Engineer: The surface in question is a stretch of strands and neighbouring loops on the von Hippel-Lindau tumor suppressor homolog of Caenorhabditis elegans.

The target sequence is: MSDGSMDDDGRLFPDLGSSTHDNREIRVRFLNRCAYPVDVFWLNPSKQPTKYGTLAQKKYLDIKTFKDHPWVARRSFDGCKVLVNEKEVFWPEPAPRMNLIVRNHCVITMKVQSLREIAGRSFLRHNPTEVPNKIKGLPRELQFEVKHFLDRKQEYSEIVCRSIPPPGPQRPQQ

The starting minibinder, 83 residues long, is: MSLPDLLLEAYENGEPDLPPPEDWTAEERELYIEYLEAKIEDIEFERDNSDPEDYEAFGGGGEEYANAQIANLRSKIEQARAQ

Structure prediction before any mutation:
Amino acid sequence: MSDGSMDDDGRLFPDLGSSTHDNREIRVRFLNRCAYPVDVFWLNPSKQPTKYGTLAQKKYLDIKTFKDHPWVARRSFDGCKVLVNEKEVFWPEPAPRMNLIVRNHCVITMKVQSLREIAGRSFLRHNPTEVPNKIKGLPRELQFEVKHFLDRKQEYSEIVCRSIPPPGPQRPQQ
Amino acid sequence: MSLPDLLLEAYENGEPDLPPPEDWTAEERELYIEYLEAKIEDIEFERDNSDPEDYEAFGGGGEEYANAQIANLRSKIEQARAQ
Repeated sequence: MSDGSMDDDGRLFPDLGSSTHDNREIRVRFLNRCAYPVDVFWLNPSKQPTKYGTLAQKKYLDIKTFKDHPWVARRSFDGCKVLVNEKEVFWPEPAPRMNLIVRNHCVITMKVQSLREIAGRSFLRHNPTEVPNKIKGLPRELQFEVKHFLDRKQEYSEIVCRSIPPPGPQRPQQ
Repeated sequence: MSLPDLLLEAYENGEPDLPPPEDWTAEERELYIEYLEAKIEDIEFERDNSDPEDYEAFGGGGEEYANAQIANLRSKIEQARAQ
């Protein structure tokens, strides 16, 4: 079994969705510490990503959510995964104390990438037209990485275009 | 509107400091203290996640200004506890 490929099976978003069984409201502030804009997504009960906003560097987004409602963030440019409180998926938890006024603070940070991933993305940044002939000049394994990345970037763009801004995470029904 | 709802609304909207409630009950004092503590946590979070160049670029003293705000809020907490 490949150790690295199982955690990222090529999916842009994890196969996870919100539960409707918990009605405890959780307040969250997402702060973007990445050097680039990020998109913040709620994974709805149908396991579809719903975009809540785009955060420029050092901007924050305040939301109300519920336990068992997963959230993820992605670099806006290409859908590259980023971390929310050092994890790929953020699962809100109620505060340990029963305070009326507590906001969970979440920092969005860069995810460490392999050297191959970095090289492929750097090539694309310096060659923004992504002309296929320029790709052929690369070593074969980097050609594969670049093509894979272009496919993921296109898929991400399509998902973002179809995302419907939500009215807000819904309170679970009893 | 109840005091918990008022404090929560002010906190979420980033409104200016609310005065302490008059004729405090123990419960009201504790809610006000929690409100002030939540404001401190927001300031600490922003301070701890700011880069030095952003701190300098905003001109307001940055970290030093944030620490002064925290100290002021802590003073209000101590005043509330001194009942």

Analyst: Every structure and outcome here is a computed prediction, untested by experiment. The starting design has no reliable placement on the target.

Engineer: What do binder mutations Y11Q in helix 1 and E41N in helix 2 do to affinity?

Analyst: They lower predicted affinity. Neither design docks convincingly, so contacts cannot explain why. The start remains the incumbent, our best design so far.

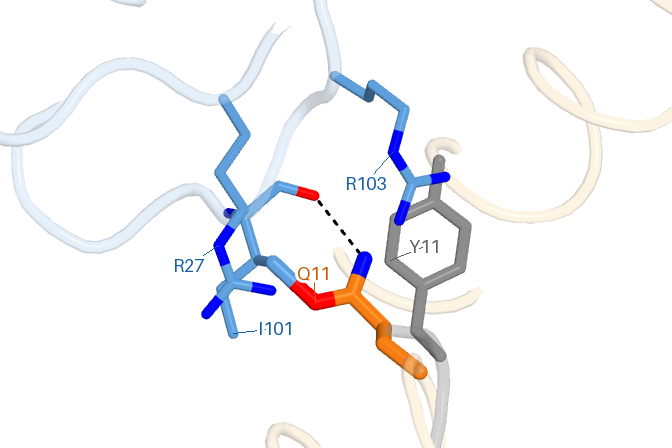
Y11Q near target R27, I101 and R103, with the old side chain gray, the new orange and target residues blue. In every panel, a dashed line is a polar contact in that particular model; only those that persist from model to model count as bonds in the text.

Engineer: Is the Y11F mutant a stronger binder than the incumbent?

Analyst: Yes, far stronger in prediction, and it becomes the incumbent. A defined pose appears, with F11 against target I101 and R103. Only a hydroxyl is removed, which suggests that this patch prefers a wholly nonpolar ring.

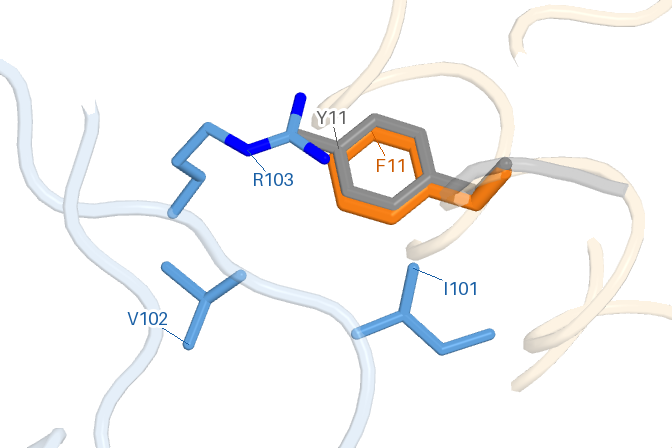
Y11F with target I101, V102 and R103.

Engineer: Do P4H in helix 1 and N49E in helix 2 favour binding?

Analyst: They strongly disfavour predicted binding. Binder P4 has no consistent partner, while N49 rests on target L31 and makes a backbone hydrogen bond to target R33. The mutant has no dependable pose, and neither mutation can be singled out.

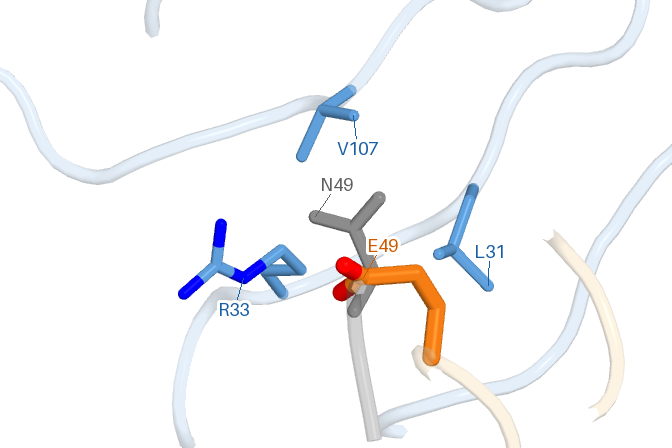
N49E with target L31, R33 and V107.

Engineer: How do L8W, F11D, E41N and D51Y affect affinity?

Analyst: Predicted affinity falls sharply, and the placement becomes uncertain. In the incumbent, L8 meets target R27, E41 grazes target H105, and loop residue D51 forms salt bridges with target R33 and K58. Losing those bridges or replacing the F11 ring with a charge could each be costly.

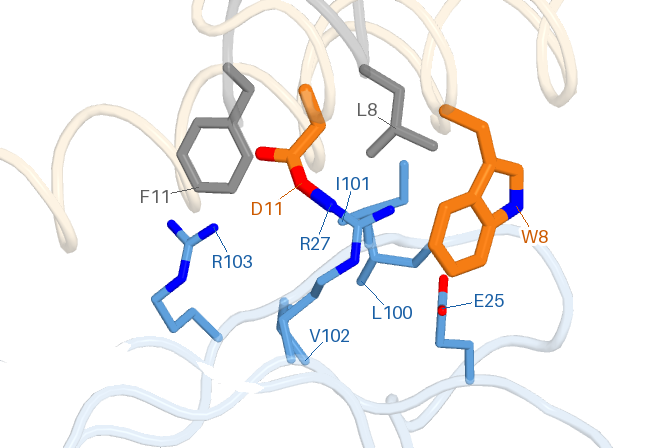
F11D and L8W with target E25, R27, I101 and R103.

Engineer: Does the mutant with E12D in helix 1 and D17E in a loop bind more strongly?

Analyst: No, it is predicted to be weaker. The shorter D12 keeps the salt bridges to target R27 and K64, and binder position 17 has no steady contact either way. Binder F11 gains contacts, but L8 leaves target R27, N49 leaves target L31, and D51 loses its bridge to target K58. Those losses may outweigh the gains.

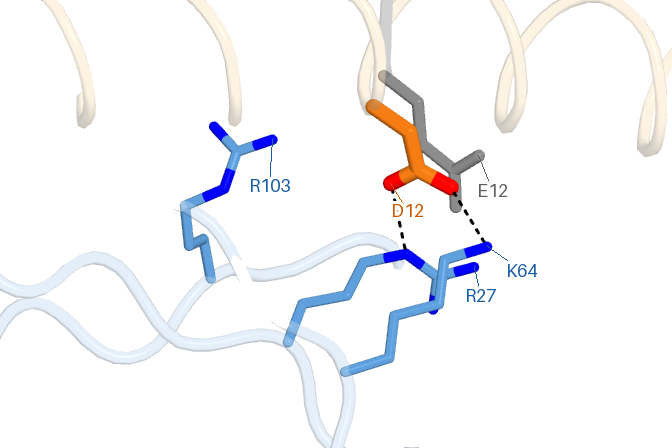
E12D with target R27, K64 and R103.

Engineer: Comment on whether L3A, L31I, Y35F and N72L favour binding.

Analyst: They heavily disfavour modelled binding, leaving no trustworthy pose. Binder L31 and Y35, in helix 2, both lie against target I101 in the incumbent, whereas L3 and N72 lack stable contacts. Disturbed packing around I101 is a plausible cause, though unproven.

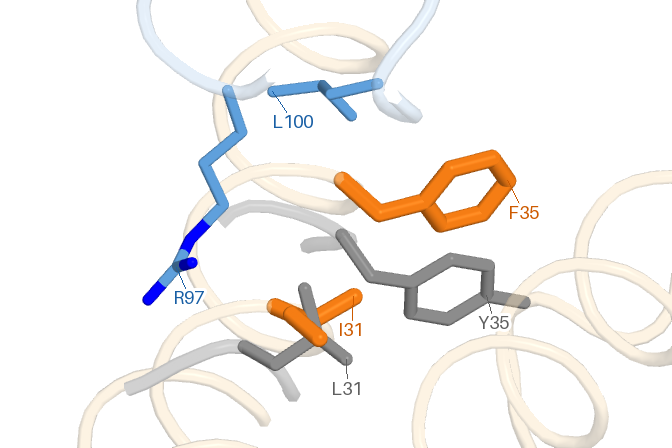
Binder L31I and Y35F near target R97 and L100, with the old binder overlaid on the new pose.

Engineer: Tell me what E37Q, N49E, S50G and E56D do to affinity.

Analyst: They raise predicted affinity, and all four carry forward. Binder E49 keeps the asparagine's contacts and adds a salt bridge to target R33. Loop residue 50 now brushes target L31 and K58 instead of R33, while binder positions 37 and 56 remain unengaged. Binder D51 and D54 switch their bridges to target K59, and E46 meets target Y60. The acids may fit this basic region better, but no single mutation earns the credit.

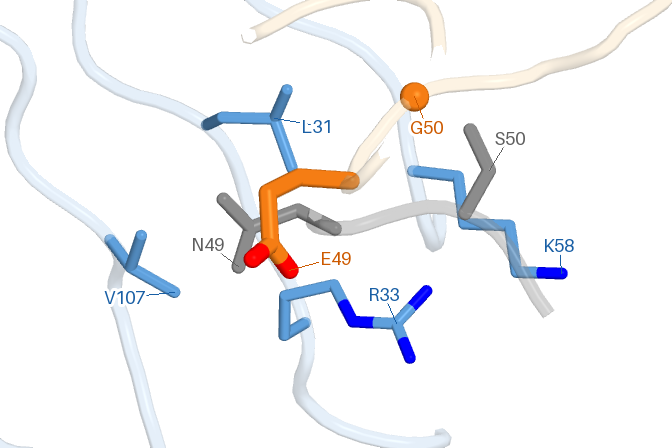
N49E and S50G with target L31, R33, K58 and V107.

Engineer: Is the mutant with L8Y and Y35W stronger than this incumbent?

Analyst: No, it is computed to be much weaker. Binder Y8 still meets target I101, but trades packing against target R27 for hydrogen bonds with E25 and R27. Binder W35 only skims target L100 and I101, where tyrosine packs against I101, and E12 loses its bridge to target K64. The larger rings may fit poorly.

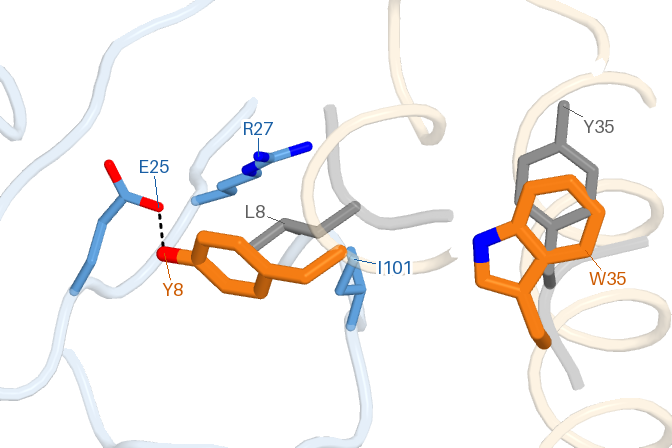
L8Y and Y35W with target E25, R27 and I101.

Engineer: Do F45I and E49N, both in helix 2, favour or disfavour binding?

Analyst: They greatly disfavour it in prediction, and no clear pose survives. Binder F45 spans target R29, L31, H105 and V107, a strand surface that isoleucine may be too small to cover. E49N also removes the charge that pairs with target R33, so both could contribute.

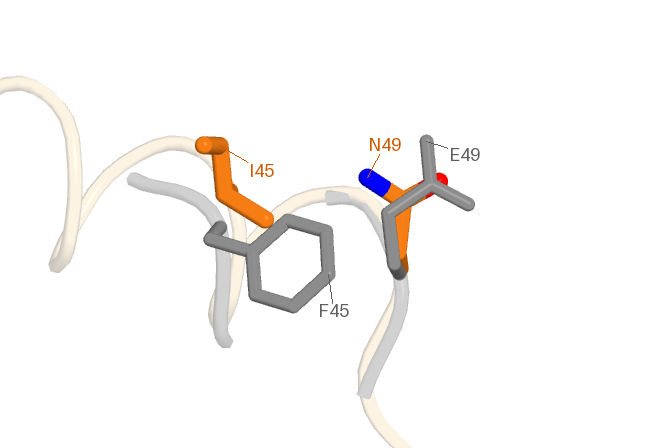
F45I and E49N, with the old binder overlaid on the new pose and no target residue near enough to draw.

Engineer: What happens to affinity with P4H and E12D?

Analyst: It rises slightly in prediction, and both are kept. Binder P4 by now touches target N99; H4 adds a hydrogen bond to that residue's backbone and reaches target I101. Binder D12 retains both salt bridges without sitting close to the like-charged target E25, although binder Y35 loses its packing on I101. Each mutation also appears in an earlier losing mutant, so context seems to matter.

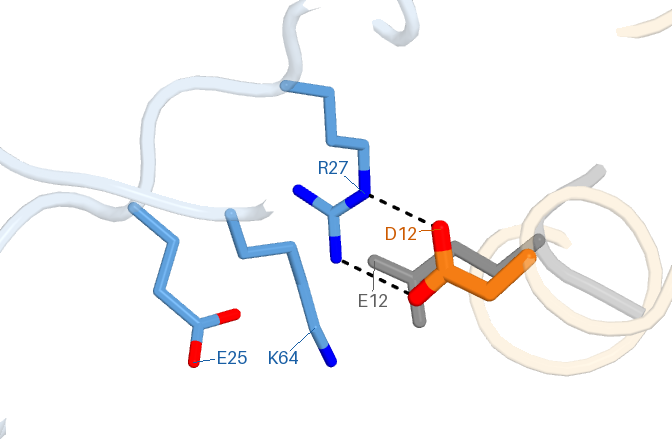
E12D with target E25, R27 and K64.

Engineer: Is the G60P mutant a stronger binder?

Analyst: No, it is predicted to be about equivalent, so the incumbent stays. Neither flexible glycine nor rigid proline makes a lasting target contact from this binder loop.

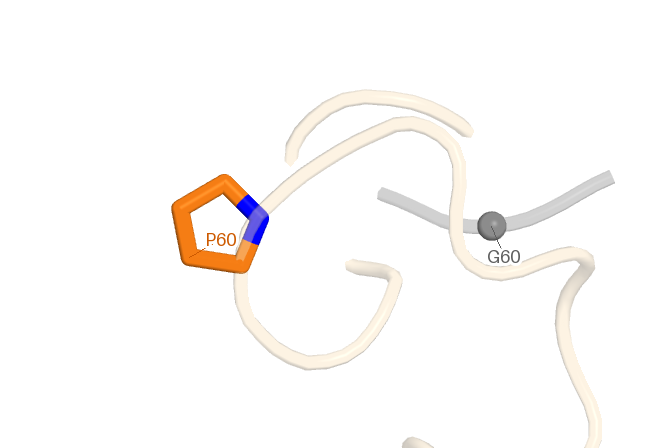
G60P, with the old binder overlaid on the new pose and no target residue near enough to draw.

Engineer: Comment on whether H4A and D12E favour binding.

Analyst: They strongly disfavour expected binding, and the docking becomes unreliable. Alanine cannot supply histidine's side-chain hydrogen bond to target N99 and offers less packing surface. An earlier incumbent holds its pose with E12 bridging target R27 and K64, so suspicion falls more on A4.

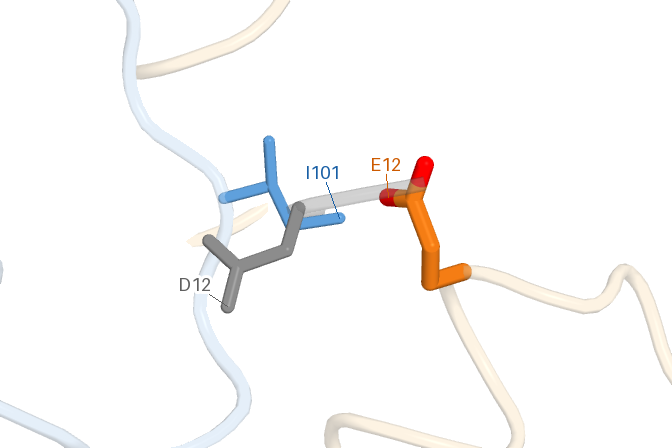
D12E with target I101, the old binder overlaid on the new pose.

Engineer: What do D17E and E41S do to affinity?

Analyst: They raise computed affinity, giving a new incumbent. Binder position 17 still has no regular partner. Binder E41 grazes target V102 and H105, while the smaller, uncharged S41 grazes only H105. These contacts do not explain the gain.

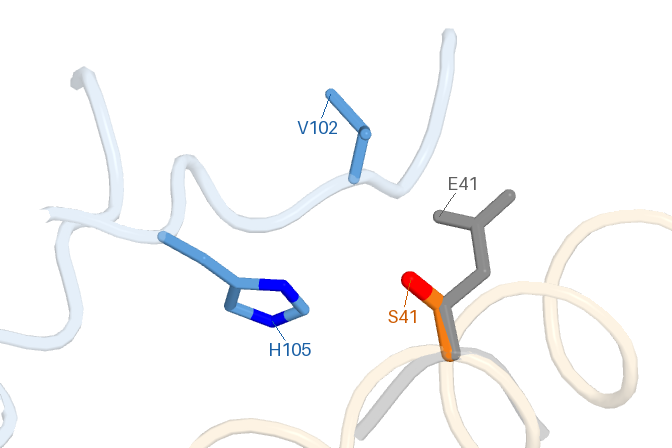
E41S with target V102 and H105.

Engineer: Does the mutant with H4Y and G50A bind more strongly?

Analyst: No, it is modelled as weaker. Binder Y4 still lies against target N99 and I101 but lacks histidine's hydrogen bond, and A50 brushes only target K58. Binder L7 also leaves target I101, and D51 and D54 lose their bridges to target K59. The missing hydrogen bond or a less flexible loop could be responsible.

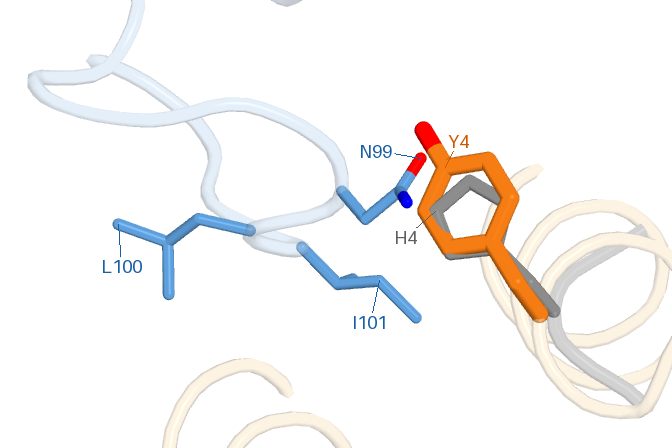
H4Y with target N99, L100 and I101.

Engineer: Do F11Y and F45Y favour or disfavour binding?

Analyst: They disfavour predicted binding by a wide margin. Binder Y11 keeps its packing and adds hydrogen bonds with target R103 and R171, but Y45 loses target V107. Binder D12 gains a bridge to target R171 while approaching the acidic E25, and binder L7 and D42 lose packing. The new polar contacts apparently fail to compensate, consistent with the earlier preference for phenylalanine at position 11.

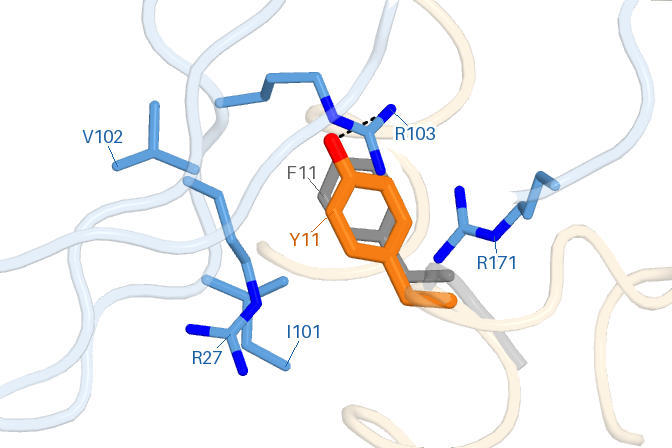
F11Y with target R27, I101, R103 and R171.

Engineer: Which design is best overall?

Analyst: The incumbent carrying P4H, Y11F, E12D, D17E, E37Q, E41S, N49E, S50G and E56D. It is predicted to bind far better than the start, with a confidently modelled interface.

Its sequence is: MSLHDLLLEAFDNGEPELPPPEDWTAEERELYIEYLQAKISDIEFERDEGDPEDYDAFGGGGEEYANAQIANLRSKIEQARAQ

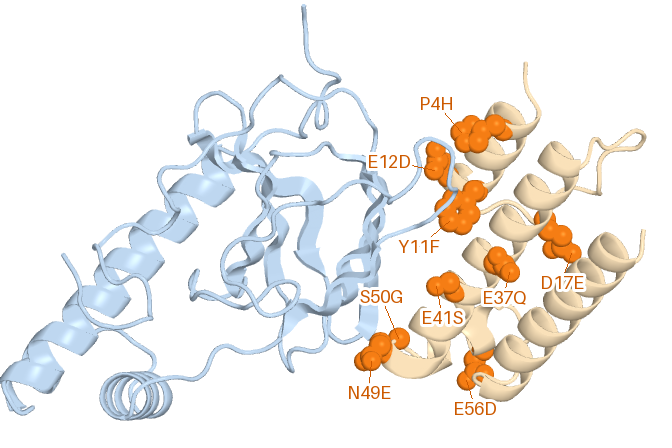
The whole final complex, with the target pale blue, the binder pale orange and side chains that differ from the start as orange spheres.

Engineer: What does this target want from a binder?

Analyst: The predictions favour two nonpolar rings: binder F11 against target R27, I101 and R103, and binder F45 across target R29, L31, H105 and V107. Only F11 has a single mutation supporting it. Binder L7, L8, L31 and A38 surround target I101, and H4 hydrogen-bonds to the backbone of target N99.

Around that packing, they favour binder acids facing target bases: D12 with R27 and K64, E34 with R97, D42 with R103, E49 with R33, and D51 and D54 with K59.

They argue against polar side chains at binder position 11. Less certainly, since these mutations come in groups, they argue against larger rings at 8 and 35, isoleucine or tyrosine at 45, and alanine or tyrosine at 4.